Mutating a nanobody against archaeal ribonuclease P protein component 4

The target was ribonuclease P protein component 4 from Archaea, possibly a single domain of it.

Target sequence: MGKRQKKGDKLVVQERISRLFSLSRRVFKESPELSNRYVKLARDLGMRFRVKIPTKYKKEYCKKCHTYLKPGVSSKIRLSQNRQSKVMVSCLACGNIMRYPYSREKEKA

Starting nanobody, numbered sequentially along the chain: QVQLQESGGGLVQAGGSLRLSCAASGSISSTDPMGWYRQAPGKQREFVAISLDYGTDYAGSVKGRFTISRDNAKNTVYLQMNSLEPEDTAVYYCNVYARNQLYWGQGTQVTVSA

All structures and outcomes described here were computed, and none rests on a binding measurement.

The first variant, Leu102Phe in the nanobody's CDR3, greatly reduced predicted binding. Leu102 had rested against the target's Glu30 and Leu34, with its backbone hydrogen-bonded to Glu30. Phenylalanine kept the hydrophobic character, but the complex could no longer be modelled reliably. The rigid ring may have been too bulky to lie there while the backbone made its bond.

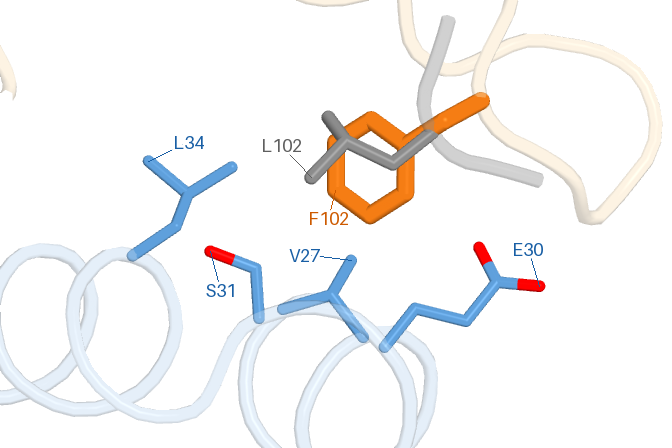
Leu102Phe near target Val27, Glu30, Ser31 and Leu34, with the old side chain in gray, the new one in orange and the target's residues in blue. Each close-up shows one of several predicted models, with close polar atoms joined by dashes; the description keeps to bonds found in a majority of the models.

With Leu102His, predicted binding was again much reduced, and no dependable pose emerged. Histidine is smaller than phenylalanine and can form hydrogen bonds, but a flat, polar ring was presumably a poor substitute for leucine's branched hydrocarbon against target Leu34.

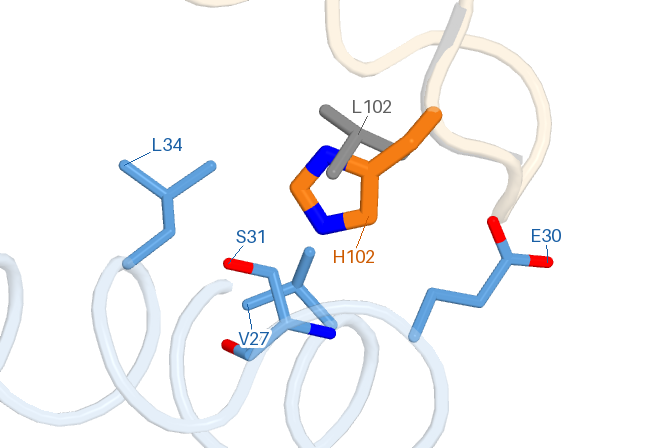
Leu102His laid onto the earlier design's pose, with target Val27, Glu30 and Leu34.

Leu102Arg also reduced predicted binding sharply. An arginine might in principle have paired with the target's Glu30, but the model gave no trustworthy arrangement in which to look for that. A nearby opposite charge apparently could not make up for losing leucine's fit.

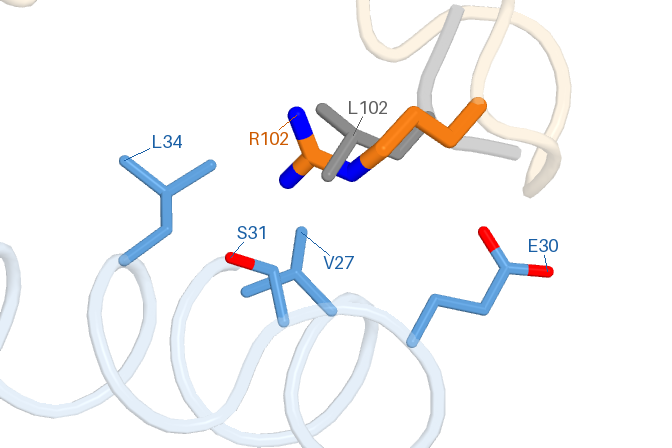
Leu102Arg beside target Glu30, Ser31 and Leu34.

For Leu102Tyr, predicted binding was heavily reduced and the nanobody's placement was uncertain. Tyrosine adds a hydroxyl to the phenylalanine ring, so it probably had the same difficulty fitting where leucine had met target Glu30 and Leu34.

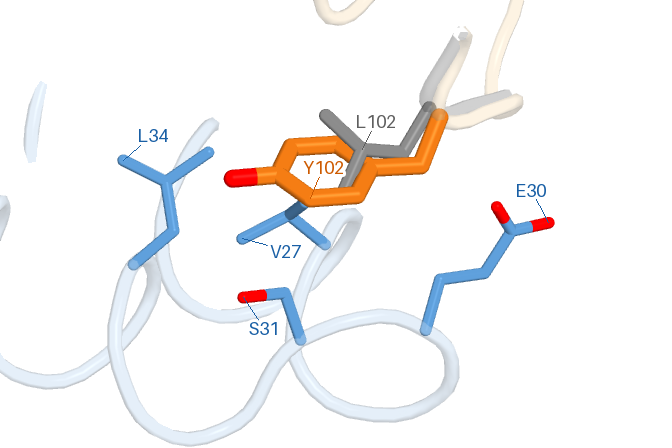
Leu102Tyr laid onto the earlier design's pose, near target Glu30 and Leu34.

Tyr97Trp, elsewhere in CDR3, greatly reduced predicted binding. The tyrosine had lain across Leu23, Arg26 and Val27 on a target helix. With tryptophan there was no reliable pose to inspect, though a reasonable inference is that this surface had room for a single ring and not for the wider indole.

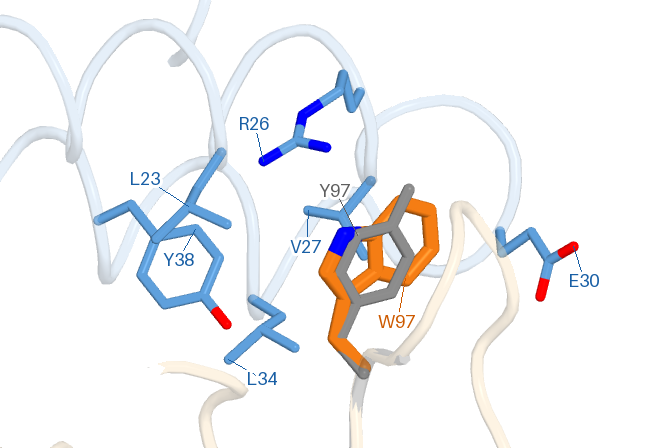
Tyr97Trp laid onto the earlier design's pose, with target Leu23, Arg26, Val27 and Tyr38.

Ile50Lys in CDR2 left predicted binding far reduced, without a credible complex. Ile50 had made a hydrophobic contact with the target's Tyr38. Lysine would have brought a charge that is costly to bury into that contact, on a target face already rich in positive residues.

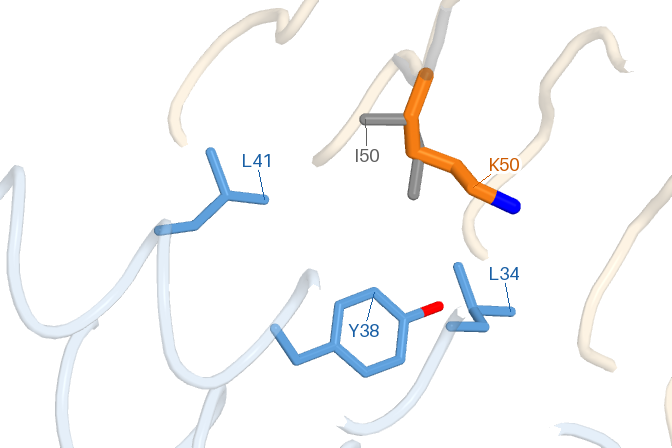
Ile50Lys laid onto the earlier design's pose, near target Leu34, Tyr38 and Leu41.

Predicted binding was severely reduced by Asp53Asn, also in CDR2. The aspartate had formed a salt bridge with target Arg19, whereas the variant could not be placed with any certainty. Since asparagine has nearly the same size and shape, the missing negative charge was the likeliest cause.

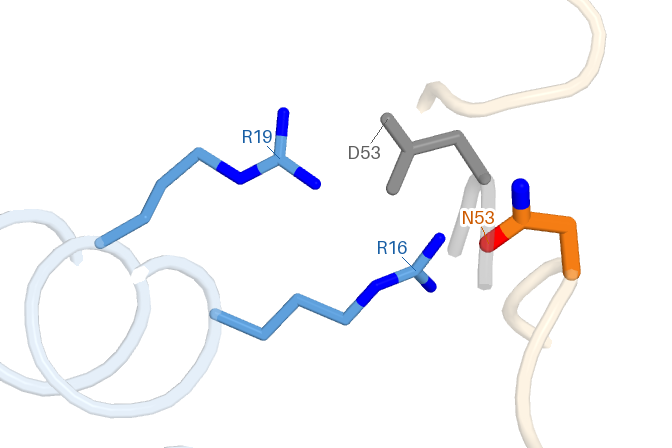
Asp53Asn with target Arg16 and Arg19.

Gln101Arg in CDR3 improved predicted binding, and this variant became the working design. Both the glutamine and the arginine only grazed the target's Glu30, so the contacts did not explain the gain. A longer-range attraction to that glutamate was possible, but no salt bridge appeared.

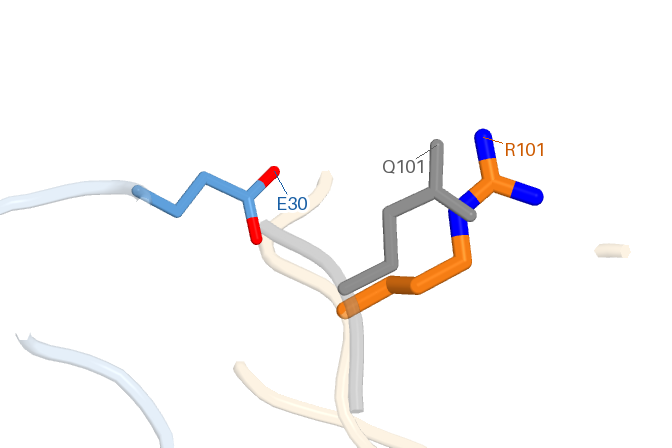
Gln101Arg beside target Glu30.

On that background, Leu102Ala reduced predicted binding, and the leucine was kept. Alanine lost the backbone hydrogen bond and the contact with target Leu34, retaining only a faint touch on Glu30. The nanobody's framework Tyr37 moved against Leu34, while its Asp57 lost a salt bridge to target Lys40. Alanine seemed too short to fill the site, which together with the earlier substitutions suggested a need for something close to leucine in size and shape.

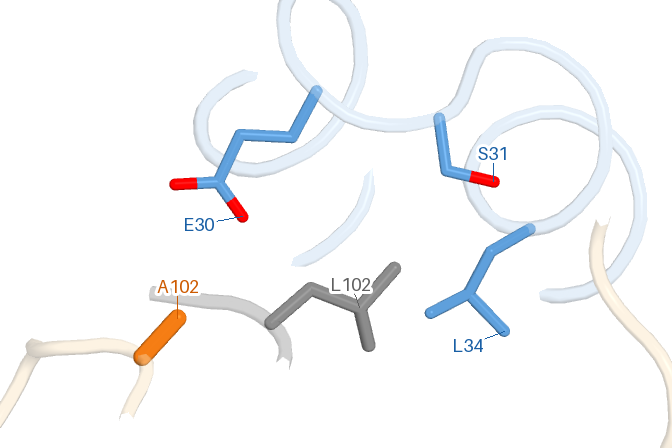
Leu102Ala near target Glu30, Ser31 and Leu34.

Tyr97Phe improved predicted binding and joined Gln101Arg in the working design. Removing the hydroxyl gave up a hydrogen bond that the tyrosine had by then made to the backbone of target Arg26. The ring still covered Leu23, Arg26 and Val27, and the nanobody's Asn100 now leaned against Arg26 too. Given the tryptophan result, this largely nonpolar patch appeared to suit a compact ring, and the hydrogen bond may not have repaid the cost of taking the hydroxyl out of water.

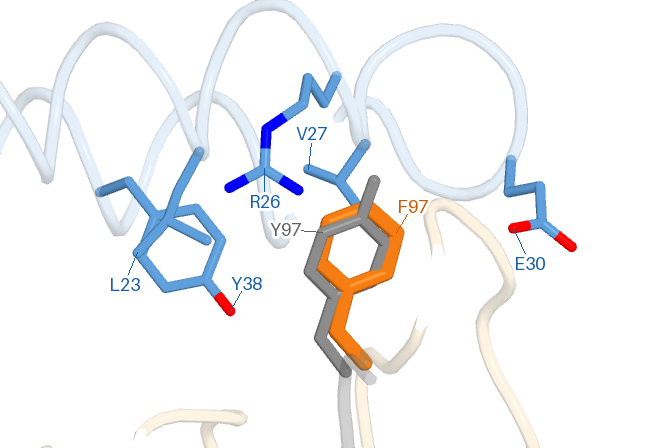
Tyr97Phe with target Leu23, Arg26, Val27 and Tyr38.

With Leu52Met in CDR2, predicted binding was essentially unchanged. Leu52 in the working design only brushed the target's Leu20, Tyr38 and Leu41, whereas the longer methionine reached Arg19 and Leu20 properly. The nanobody also gained contacts from Thr31 to target Arg19 and from Tyr37 to target Glu33, and a salt bridge from Asp53 to target Arg16, while Asp57 slipped away from target Leu41. These changes brought no net benefit, and the mutation was not carried forward.

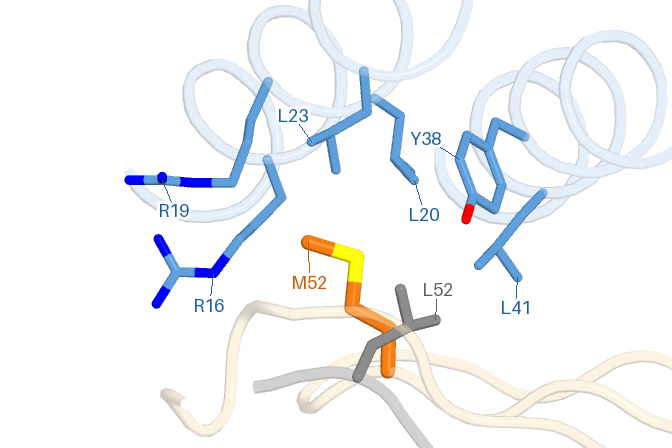
Leu52Met among target Arg16, Arg19, Leu20 and Leu41.

Leu52Phe improved predicted binding and was added to the working design. In place of leucine's loose contacts, the ring settled against target Arg16 and Leu20. In CDR1, Thr31 drew up against the target's Arg16 and Arg19, and Asp32 formed a salt bridge with Arg19. The nanobody's Tyr54, meanwhile, left target Arg16, Leu20 and Leu45. A flat, rigid ring may have filled the space beside Leu20 better than flexible methionine, though the rearrangement around it could have contributed as well.

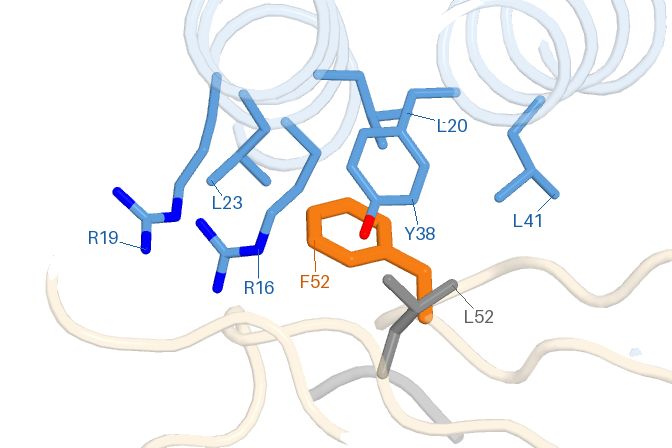
Leu52Phe with target Arg16, Arg19, Leu20 and Leu23.

Asp57Pro in CDR2 drastically reduced predicted binding and left the pose unresolved. Asp57 had formed salt bridges with the target's Arg37 and Lys40 and lain against Lys40 and Leu41, although it was also close to the like-charged Asp44. Any relief of that repulsion was evidently outweighed. Proline both removes the charge and constrains the backbone, and this variant could not separate the two effects.

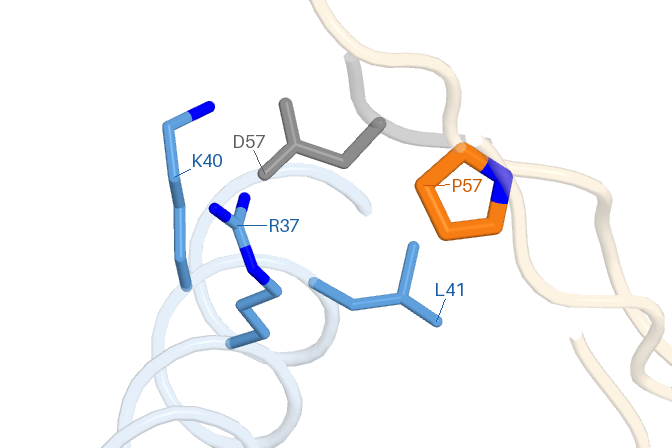
Asp57Pro beside target Arg37, Lys40 and Leu41.

Leu102Tyr was then tried on the current working design, and predicted binding was once more greatly reduced. Leucine had still been holding its backbone hydrogen bond to target Glu30 and its contact with Leu34, and tyrosine again gave no reliable complex. The gains elsewhere had not made this site any more tolerant of the ring.

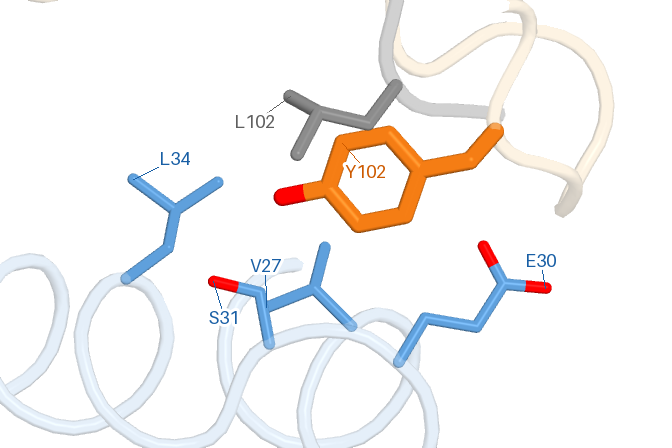
Leu102Tyr with target Val27, Glu30, Ser31 and Leu34.

Tyr54Arg in CDR2 strongly reduced predicted binding. In its new position, Tyr54 had hydrogen-bonded to target Asp9, rested on Val12, Val13 and Phe49, and made a backbone hydrogen bond to Arg48. Arginine kept only the Arg48 and Phe49 interactions. The whole pose shifted, and the nanobody's distant Leu102 lost its backbone bond to target Glu30. A positive charge was probably unwelcome near the target's own arginines.

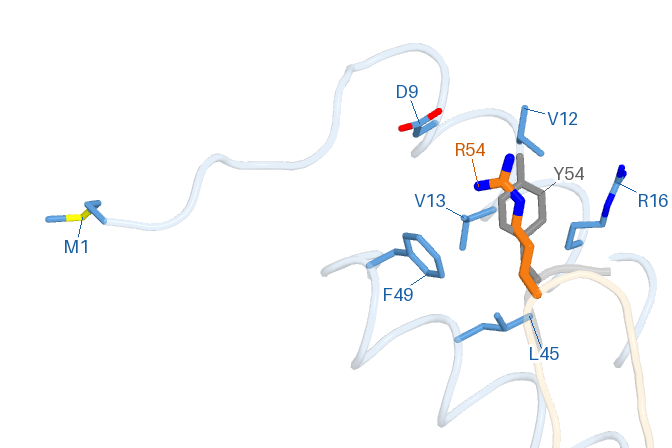
Tyr54Arg with target Asp9, Val12, Val13, Arg16 and Phe49.

Predicted binding was reduced by Tyr54Trp as well, though less severely. Tryptophan abandoned the tyrosine's contacts and sat against target Arg16, Leu20 and Leu45, where Tyr54 had lain before Leu52Phe. The nanobody's Phe52 picked up target Tyr38 and Leu41, and Asp53 bridged to Arg19, but Thr31 lost its contacts with both arginines, including a hydrogen bond to Arg19. The indole seemed to compete with Phe52 for the same patch, at the expense of CDR1.

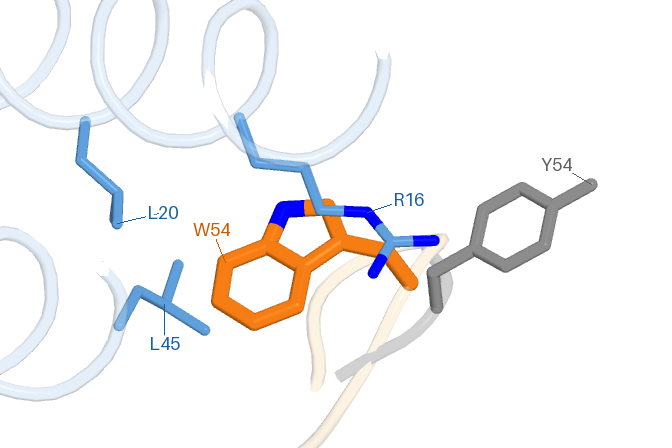
Tyr54Trp with the old binder laid onto the new pose, near target Arg16, Leu20 and Leu45.

Thr56Asn in CDR2 left predicted binding about the same and was not adopted. Either side chain only skimmed the target's Leu41, consistent with a peripheral position. The nanobody's Phe52 gained a contact with target Leu45, while Asp57 lost its salt bridge to target Arg37 and its close packing with Lys40, so that particular bridge did not look indispensable.

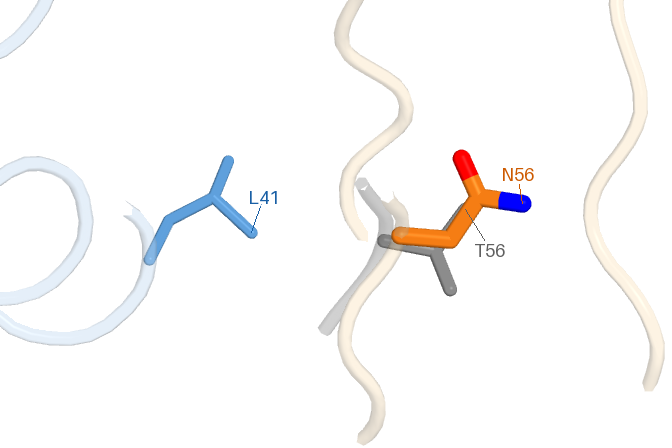
Thr56Asn beside target Leu41.

After Tyr54Gln, predicted binding was effectively unchanged, and the tyrosine stayed. Glutamine kept the backbone hydrogen bond to target Arg48 but gave up the bond to Asp9 and the contacts with Val12, Val13 and Phe49. Those side-chain interactions therefore seemed to be worth little. The arginine and tryptophan variants had more likely suffered from the charge or bulk they introduced than from the loss of tyrosine.

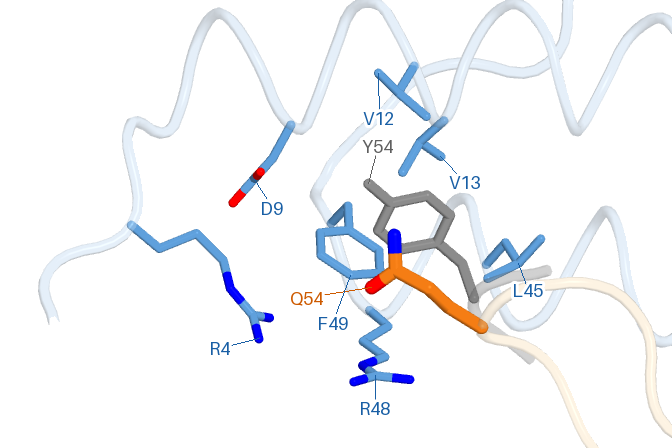
Tyr54Gln near target Asp9, Val12, Val13, Arg48 and Phe49.

Ile50Val produced no appreciable change in predicted binding, and isoleucine was retained. The shorter valine made only light contact with target Tyr38 and Leu41, against which isoleucine had sat firmly. In the framework, the nanobody's Phe47 replaced Tyr37 against target Glu33. Set beside the lysine result, this suggested that staying nonpolar mattered more here than filling the space exactly.

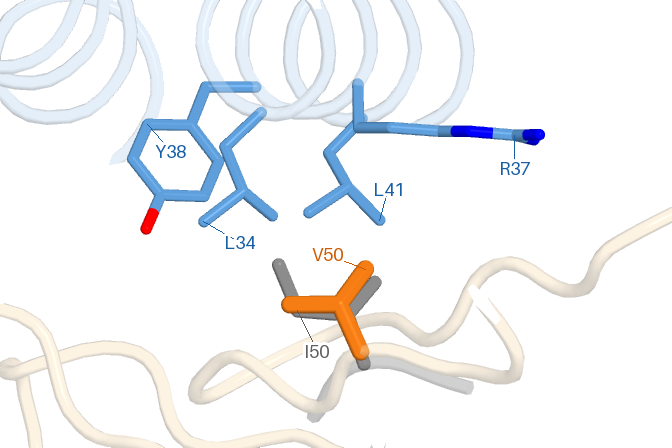
Ile50Val with target Leu34, Arg37, Tyr38 and Leu41.

The best design of the run carried Leu52Phe + Tyr97Phe + Gln101Arg. Its predicted binding was greatly improved over the starting nanobody, although the modelled interface was of only moderate confidence.

Final sequence: QVQLQESGGGLVQAGGSLRLSCAASGSISSTDPMGWYRQAPGKQREFVAISFDYGTDYAGSVKGRFTISRDNAKNTVYLQMNSLEPEDTAVYYCNVFARNRLYWGQGTQVTVSA

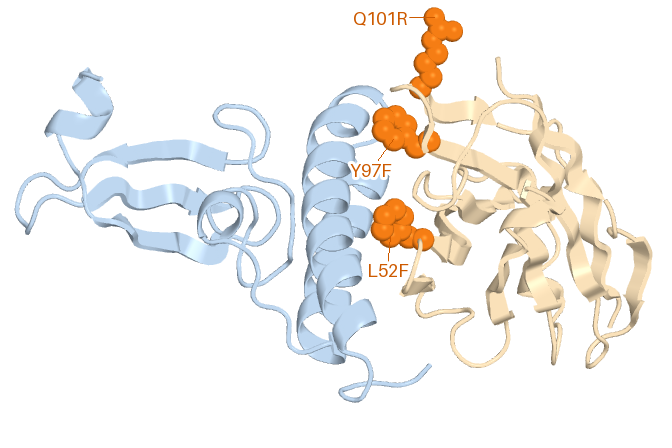
The whole final complex, with the target in pale blue, the nanobody in pale orange and the side chains that differ from the start as orange spheres.

Overall, the predictions favored well-sized nonpolar side chains against the hydrophobic face of the target's helices, with acidic residues meeting the basic ones alongside. On the nanobody, that meant phenylalanine at 52 against target Arg16 and Leu20, phenylalanine at 97 over Leu23, Arg26, Val27 and Tyr38, and isoleucine or valine at 50 by Tyr38 and Leu41. Position 102 favored leucine over everything tried, with its side chain on target Leu34 and its backbone bonded to Glu30. Aspartates were preferred at 53, near target Arg16 and Arg19, and at 57, near Arg37 and Lys40. Arginine was favored at 101 for reasons the contacts left unclear. The nanobody's Thr31, Asp32, Pro33 and Asn100 also contributed contacts but were never varied.

The predictions allowed some freedom at nanobody position 54, which accepted tyrosine or glutamine, and at 56, which accepted threonine or asparagine. They argued against positive charge at 50 and 54, tryptophan at 54 and 97, loss of the charge at 53, proline at 57, and a ring, an arginine or a side chain as small as alanine at 102.